# Designing an antibody against a Haloferax output domain

The target is a halobacterial output domain-containing protein from Haloferax, and the sequence shown may be just one domain of it. The binding site combines helical surfaces with loops rich in leucine and proline. Every structure and binding outcome described here is a computational prediction, not a measurement.

Target sequence: MPAEKVPLSIAVVEAVADAQRLDPLNLPAPLTDAVDPDALDALFRNGTGHVSFDYCGNKVTAGADGSVEVTPLKEV

Starting antibody Fv: VH: EVQLQQSGPELVKPGASVKMSCKASGYTFTDNPMHWVKQKPGQGLEWIGYILPKYGYAKYNEKFKGKATLTSDKSSSTAYMELSSLASEDSAVYYCARHDGGPPFAYWGQGTLVTVSA VL: NIMMTQSPSSLAVSAGEKVTMSCKSSQSLFNSEDQKNFLAWYQQKPGQSPKLLIYWASTRASGVPDRFTGSGSGTDFTLTISSVQAEDLAVYYCHQSILTPTFGGGTKLEIK

Predicted complex (target, then binder):
């Protein structure tokens, strides 16, 4: 049985919220300010790859496998 | 006018399941998360989880994983919660509540009383 | 989970008196990015659903009388009712939403 797959847009919001130690519903900006969430959800289909973009002060790298890496952009 | 209309009271036996509803009106159902909150008689409030109707995505309080299942039906603007394997500690009023960006839980349903009795 | 502790558990006052009640969290509710405390207050009258009074610690929800004032920051918060009226008979709950939502145990207000 295929595992239930969380939409990538939700996986991104959850990962960024975890990095900021906030509930995802309280992030300071909506994901749509950074990328189109519907496009992100449809981006990879059955393929491979990753996409990187800036969101809520982080570099976000989202993969076709549903992985999300969140790295602070680091400001002095 | 925003309204959240919940289904009527349930009297159920231990071990059974119950599915209750929360029908939303006066706004676009898919624009806001819908939360569920438990209140045992004479006691405080306990957060169960939320559903994002746009995606059908639910997030749960760890305490309620396996107990509660949140779903929604966009065509009827209705959120649902199913409680399984009912026991006496599940006897409570269950509320749905709409999340509004800034203000949390600005709108509440009237509550659904669940009574688990042998 | 963040523990929310309310005090007192109950109190009784005469109409027109000032009431103050406390809510303390086990962790800070302040987010430095937004400069907001994710703390809300709810009023629950007998037989009714909770009603949002205050959010972001000090912002009144729409339609809430100005006799209700929220204050505090970080881990210590206060709800003040400047001149209590008979209709204020209720249990008052604080609630944090910075992480997994949790509620305080409530403060029951009675009018003598």
């Amino acid at each position: 049985m295929p595992a239930e797959k969380v939409p990538l847009s939700i996986a991104v919001v959850e990962a960024v919220a975890d990095a900021q130690r906030l509930d995802p519903l309280n992030l300071p900006a909506p994901l749509t300010d950074a990328v189109d969430p519907d496009a992100l959800d449809a981006l990879f289909r059955n393929g491979t790859g990753h996409v990187s973009f800036d969101y809520c002060g982080n570099k976000v790298t989202a993969g076709a496998d549903g992985s999300v890496e969140v790295t602070p952009l680091k400001e002095v | 006018e925003v309204q959240l209309q919940q289904s009527g009271p349930e009297l159920v036996k231990p071990g059974a399941s119950v599915k209750m509803s929360c029908k939303a009106s006066g706004y676009t159902f898919t624009d806001n998360p819908m939360h569920w909150v438990k209140q045992k008689p004479g006691q405080g409030l306990e957060w169960i989880g939320y559903i994002l109707p746009k995606y059908g995505y639910a997030k749960y309080n760890e305490k309620f994983k396996g107990k509660a299942t949140l779903t929604s039906d966009k065509s009827s603007s209705t959120a649902y919660m199913e409680l399984s394997s009912l026991a006496s500690e599940d006897s409570a009023v269950y509320y749905c509540a709409r999340h509004d960006g800034g203000p949390p839980f600005a709108y509440w349903g009237q509550g659904t009383l669940v009574t688990v009795s042998a | 989970n963040i523990m929310m502790t309310q005090s007192p558990s109950s109190l009784a006052v005469s109409a027109g008196e000032k009431v103050t009640m406390s809510c303390k969290s086990s962790q800070s509710l302040f987010n430095s990015e937004d400069q907001k405390n994710f703390l809300a207050w709810y009023q629950q009258k007998p037989g009714q659903s909770p009603k949002l009074l205050i959010y972001w610690a000090s912002t009144r929800a729409s339609g809430v009388p100005d006799r209700f004032t929220g204050s505090g920051s970080g881990t210590d918060f206060t709800l003040t009712i400047s001149s209590v009226q008979a209709e204020d008979l209720a249990v008052y709950y604080c609630h944090q939403s910075i992480l997994t939502p949790t509620f305080g145990g409530g403060t029951k207000l009675e009018i003598k």

Numbering runs sequentially along each chain. Antibody residues are marked heavy-chain or light-chain. Each mutant is compared with the parent, meaning the best design so far, and its edits are dropped unless it becomes the new parent.

## Mutant 1

Q: Light-chain F38 rests against target L22 and N26, while light-chain I98 touches L22 and shares a backbone hydrogen bond with target D23. What do F38Y and I98V do together?

A: The mutant scores below the parent. Its placement on the target is uncertain, so contacts cannot explain the drop.

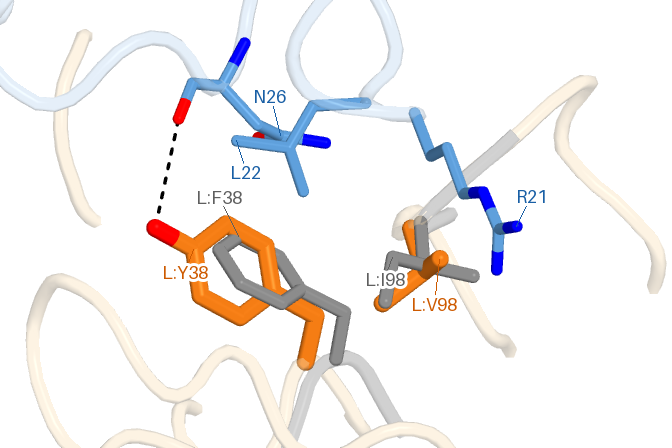
Light-chain F38Y and I98V near target R21, L22 and N26, with old side chains gray, new ones orange and target residues blue. In every panel, a dashed line is a polar contact in that particular model; only those that persist from model to model count as bonds in the text.

## Mutant 2

Q: Light-chain E33 has no lasting contact with the target. What if E33H accompanies light-chain I98V, at the position beside target L22 and D23?

A: Computed binding goes down, again without a reliable pose. I98V is common to both mutants and is therefore suspect, but it is not tested alone.

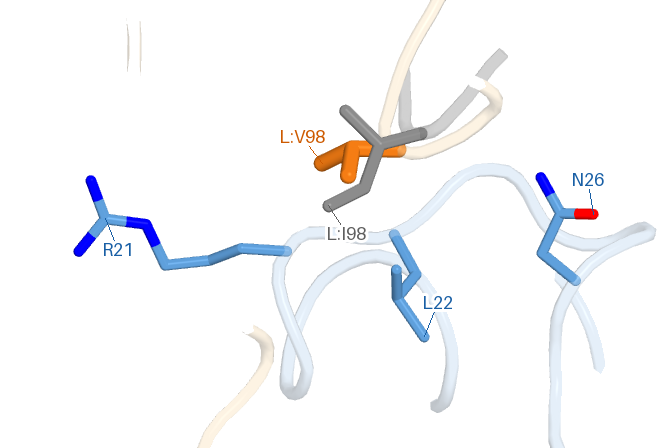
Light-chain I98V near target R21, L22 and N26.

## Mutant 3

Q: Neither heavy-chain G101, in CDR-H3, nor light-chain E33, in CDR-L1, steadily touches the target. How does G101M with E33H fare?

A: The pair is favored by the calculation, and this mutant becomes the parent. The methionine lies against target A29 and P30, and the histidine against target Q20. Hydrogen bonds appear from heavy-chain Y55 to target S9, heavy-chain H99 to the target L25 backbone, and light-chain N31 to the target Q20 backbone. A broader interface may explain the gain, though neither edit can be credited separately.

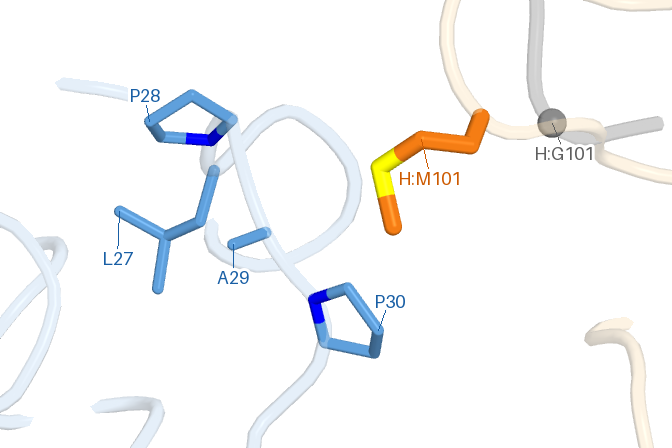
Heavy-chain G101M beside target L27, P28, A29 and P30.

## Mutant 4

Q: Light-chain S97, in CDR-L3, hydrogen-bonds through its backbone to target N26. What follows from S97Y?

A: Computed binding goes up sharply, and the edit is kept. Tyrosine retains the backbone bond and also presses against N26, which gains a hydrogen bond from heavy-chain H99. The ring probably fills space that serine leaves empty and steadies the asparagine.

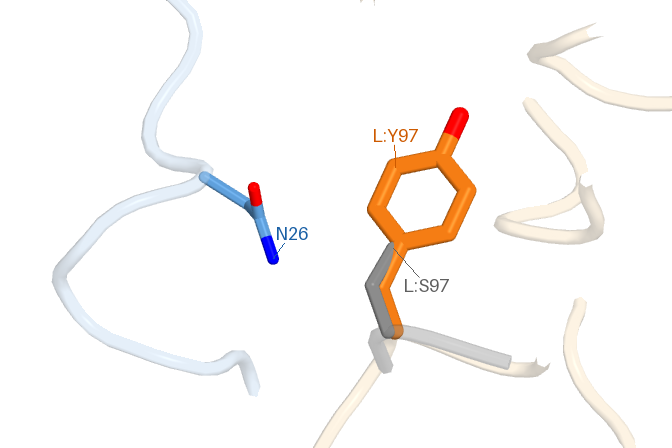
Light-chain S97Y with target N26.

## Mutant 5

Q: Light-chain F38 contacts target L22 and N26. What is the effect of F38Y alone?

A: It is expected to hurt greatly. Tyrosine keeps both contacts, but light-chain N31 loses its bond to the target Q20 backbone and light-chain D34 leaves target P28. The added hydroxyl may be hard to accommodate, shifting CDR-L1.

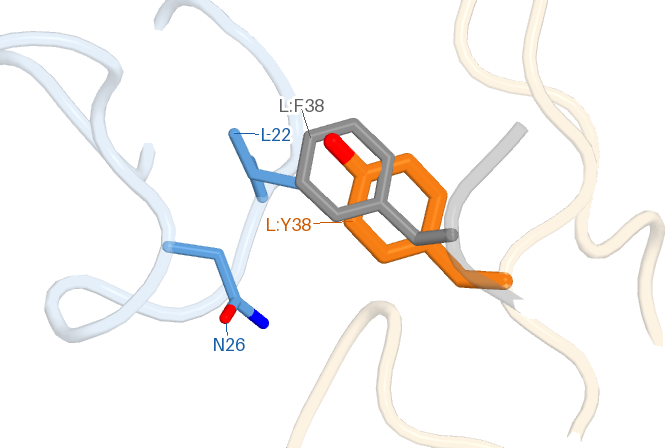
Light-chain F38Y against target L22 and N26.

## Mutant 6

Q: Light-chain P101, in CDR-L3, only grazes target D23. How does P101F compare?

A: It scores below the parent. Phenylalanine meets D23, heavy-chain K59 forms a salt bridge with that aspartate, and light-chain N31 reaches target L22. However, heavy-chain H99 loses its bond to target N26. A bulky nonpolar ring may be a poor neighbor for a carboxylate.

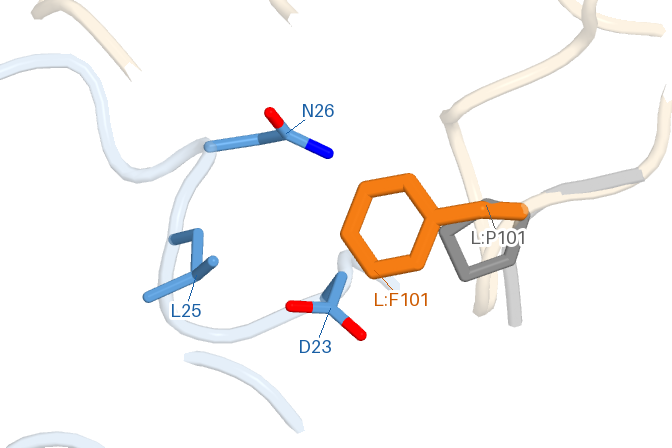
Light-chain P101F near target D23, L25 and N26.

## Mutant 7

Q: Light-chain D34, in CDR-L1, sits against target P28. What does D34N do?

A: Computed binding is essentially unchanged, and the parent stays. Asparagine just brushes target Q20, L22 and P28. The negative charge seems to matter little here.

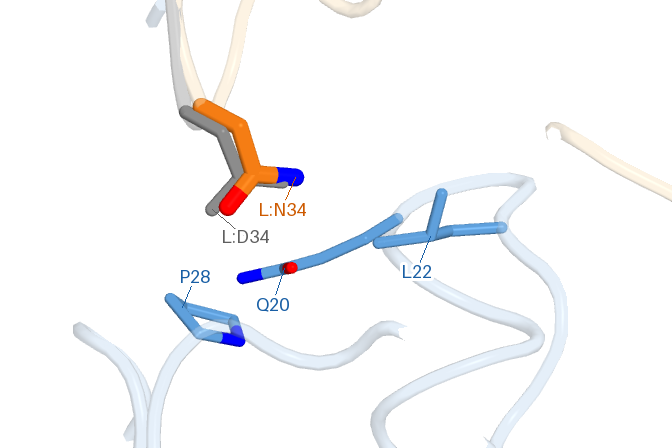
Light-chain D34N near target Q20, L22 and P28.

## Mutant 8

Q: Light-chain F38 and L99 both touch target L22, and F38 also meets target N26. What comes of F38Y with L99Q?

A: The combination is computed to be very unfavorable. Glutamine trades the L22 contact for a hydrogen bond to the target R21 backbone. The new tyrosine keeps the old ring's contacts, but the CDR-L1 losses of mutant 5 recur, and light-chain Y97 stops packing against N26. F38Y could account for the whole drop, so the effect of L99Q is unclear.

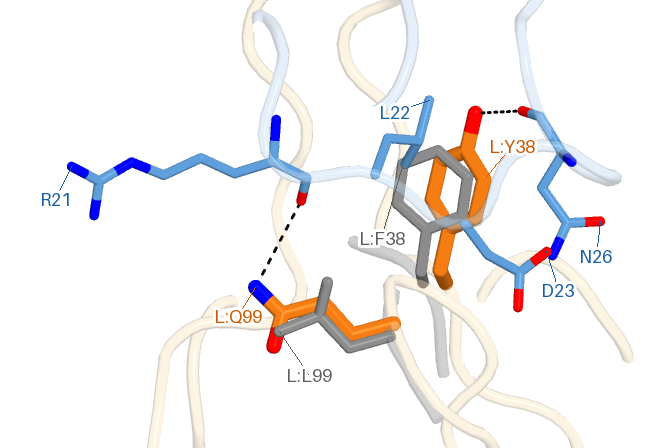
Light-chain F38Y and L99Q near target R21, L22, D23 and N26.

## Mutant 9

Q: Light-chain L99, in CDR-L3, leans on target L22. What happens with L99G?

A: The edit is disfavored by the calculation. Glycine makes only a glancing contact with target D23. Losing the hydrophobic contact between the leucines is the likely cost.

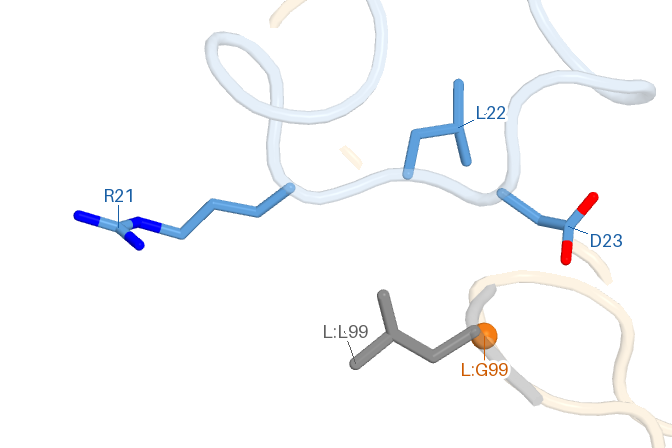
Light-chain L99G near target R21, L22 and D23.

## Mutant 10

Q: Heavy-chain P33, in CDR-H1, and Y50, in CDR-H2, both contact target L25. How do P33F and Y50F fare together?

A: The mutant scores far below the parent and has no dependable pose. A large ring replacing proline might crowd L25, but the two edits cannot be separated.

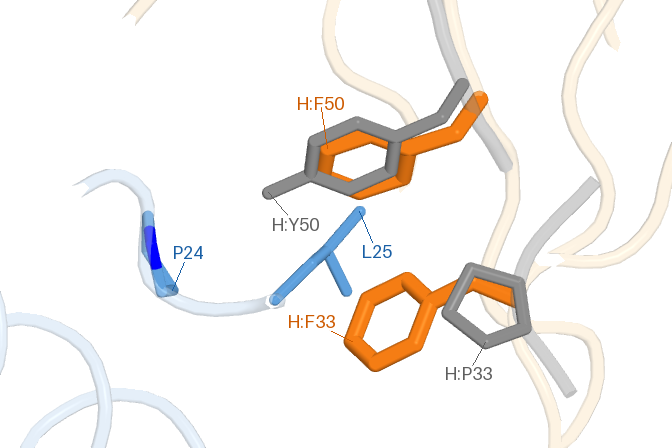
Heavy-chain P33F and Y50F near target P24 and L25.

## Mutant 11

Q: What about P33D, which changes only the heavy-chain proline lying against target L25?

A: Computed binding goes down steeply. Aspartate still touches L25 and light-chain N31 gains contact with target L22, but heavy-chain H99 loses its bond to the L25 backbone. Burying a charge against leucine is probably costly, and the site seems to prefer something compact and nonpolar.

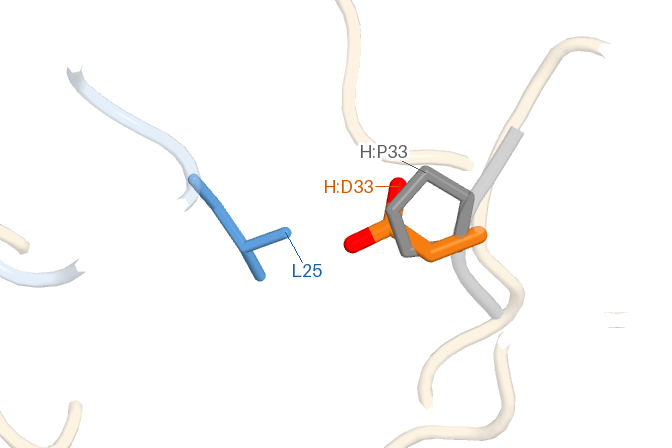
Heavy-chain P33D against target L25.

## Mutant 12

Q: What does L99W do to the light-chain position that contacts target L22?

A: It is expected to hurt. Tryptophan settles against target R21 instead. As with glycine, the L22 contact is gone, suggesting that fit matters more than bulk.

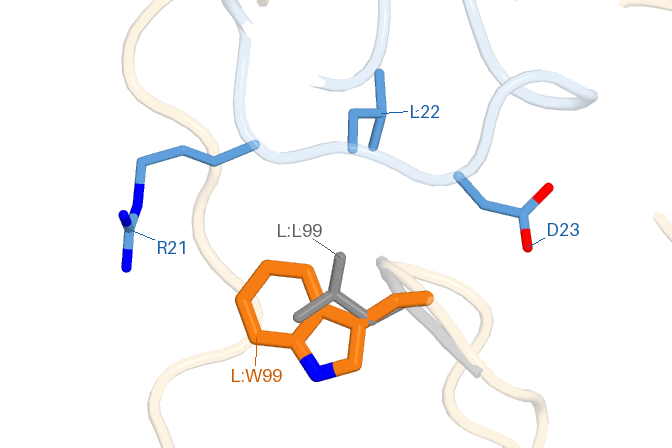
Light-chain L99W near target R21, L22 and D23.

## Mutant 13

Q: Light-chain P101 lies at the fringe of target D23. What is the result of P101N?

A: The edit is computed to be favorable and is carried forward. Asparagine has no persistent target contact, but neighboring light-chain T100 gains a backbone hydrogen bond to D23. A small polar residue may let the loop adjust without the bulk that phenylalanine brings.

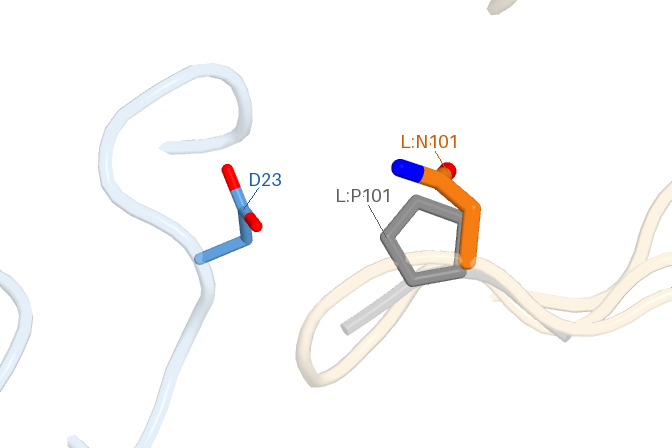
Light-chain P101N near target D23.

## Mutant 14

Q: Light-chain Y97 holds target N26 through packing and a backbone hydrogen bond. How does Y97Q compare?

A: It scores below the parent. Glutamine keeps both interactions, so the contacts do not explain the result. A rigid ring may simply support N26 better than a flexible side chain.

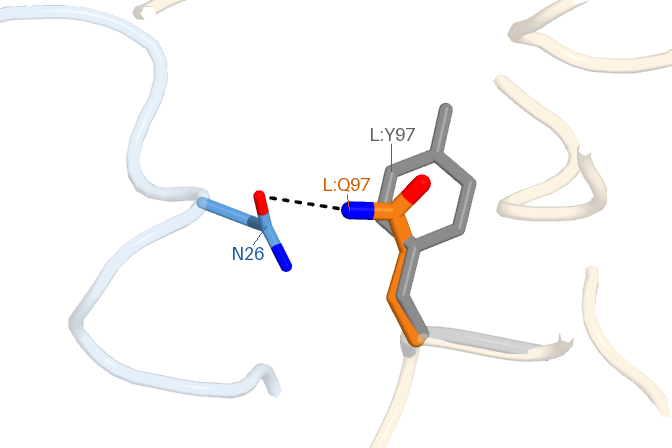
Light-chain Y97Q with target N26.

## Mutant 15

Q: Light-chain D34 touches target P28. What follows from D34F?

A: Computed binding goes down. Phenylalanine reaches target Q20, L22, L27, P28 and C56. Heavy-chain M101 gains target P28, and light-chain H33 bonds to the C56 backbone. Yet heavy-chain L52 loses target I10, and heavy-chain Y57 loses target V6. The ring may tilt the antibody, improving one edge at the other's expense.

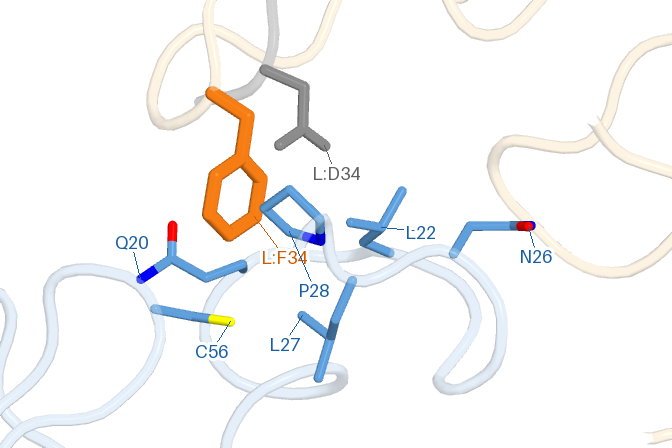
Light-chain D34F among target Q20, L22, N26, L27, P28 and C56.

## Mutant 16

Q: Heavy-chain L52, in CDR-H2, rests on target I10, and light-chain L99 on target L22. What do L52T and L99I do together?

A: They are strongly disfavored by the calculation. Isoleucine keeps the L22 contact, but threonine no longer holds I10, and heavy-chain Y57 loses target V6. Weaker hydrophobic packing by CDR-H2 is a plausible cause, although neither edit is isolated.

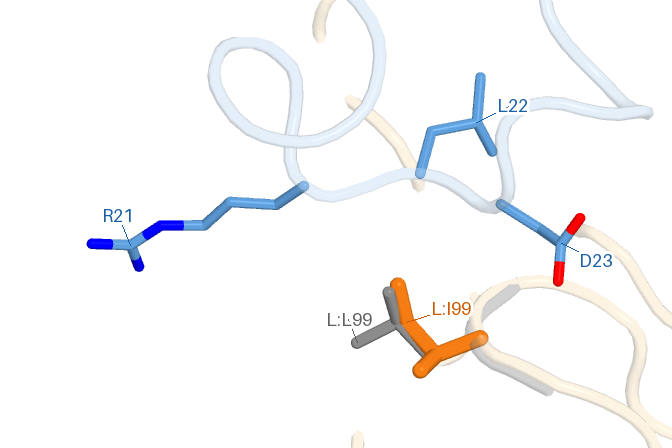
Light-chain L99I near target R21, L22 and D23.

## The best design

Mutant 13 is the best overall, carrying heavy-chain G101M and light-chain E33H, S97Y and P101N. It scores far above the starting antibody, and its interface is predicted with confidence.

Final sequence: VH: EVQLQQSGPELVKPGASVKMSCKASGYTFTDNPMHWVKQKPGQGLEWIGYILPKYGYAKYNEKFKGKATLTSDKSSSTAYMELSSLASEDSAVYYCARHDMGPPFAYWGQGTLVTVSA VL: NIMMTQSPSSLAVSAGEKVTMSCKSSQSLFNSHDQKNFLAWYQQKPGQSPKLLIYWASTRASGVPDRFTGSGSGTDFTLTISSVQAEDLAVYYCHQYILTNTFGGGTKLEIK

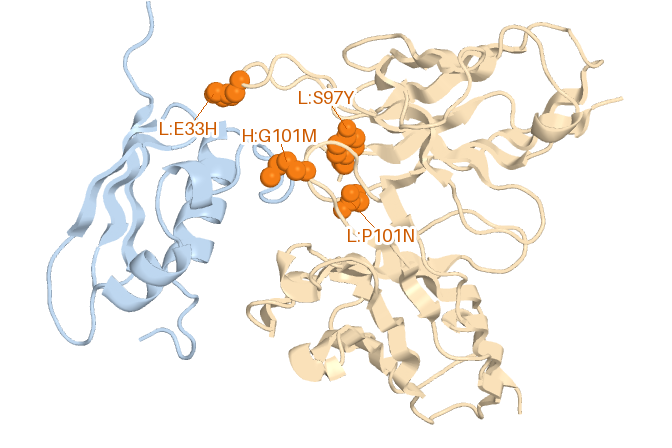
The final complex, with the target pale blue, the antibody pale orange and side chains that differ from the start shown as orange spheres.

## What this target wants

The predictions favor a close fit around the target loop from L22 to N26. Target L22 suits light-chain F38 and L99, a plain aromatic ring and a medium aliphatic side chain. Target L25 sits against compact heavy-chain P33, along with heavy-chain Y50 and H99. Target N26 is best served by a ring at light-chain 97 and a hydrogen bond from heavy-chain H99. Target D23 bonds to the backbone of light-chain I98 and T100, with small, polar asparagine preferred at light-chain 101.

On one flank, heavy-chain L52, Y55 and Y57 cover target V6, P7 and I10, and the tyrosines hydrogen-bond to target S9 and E14. Heavy-chain K54 and K59 form salt bridges with target D38 and E14, respectively. Elsewhere, heavy-chain M101 and light-chain H33, favored as a pair, reach target P30 and Q20.

The predictions disfavor a hydroxyl on light-chain F38, aspartate at heavy-chain 33, glycine or tryptophan at light-chain 99, and phenylalanine at light-chain 34 or 101. Extra contacts at one spot are not expected to help if they loosen the grip elsewhere.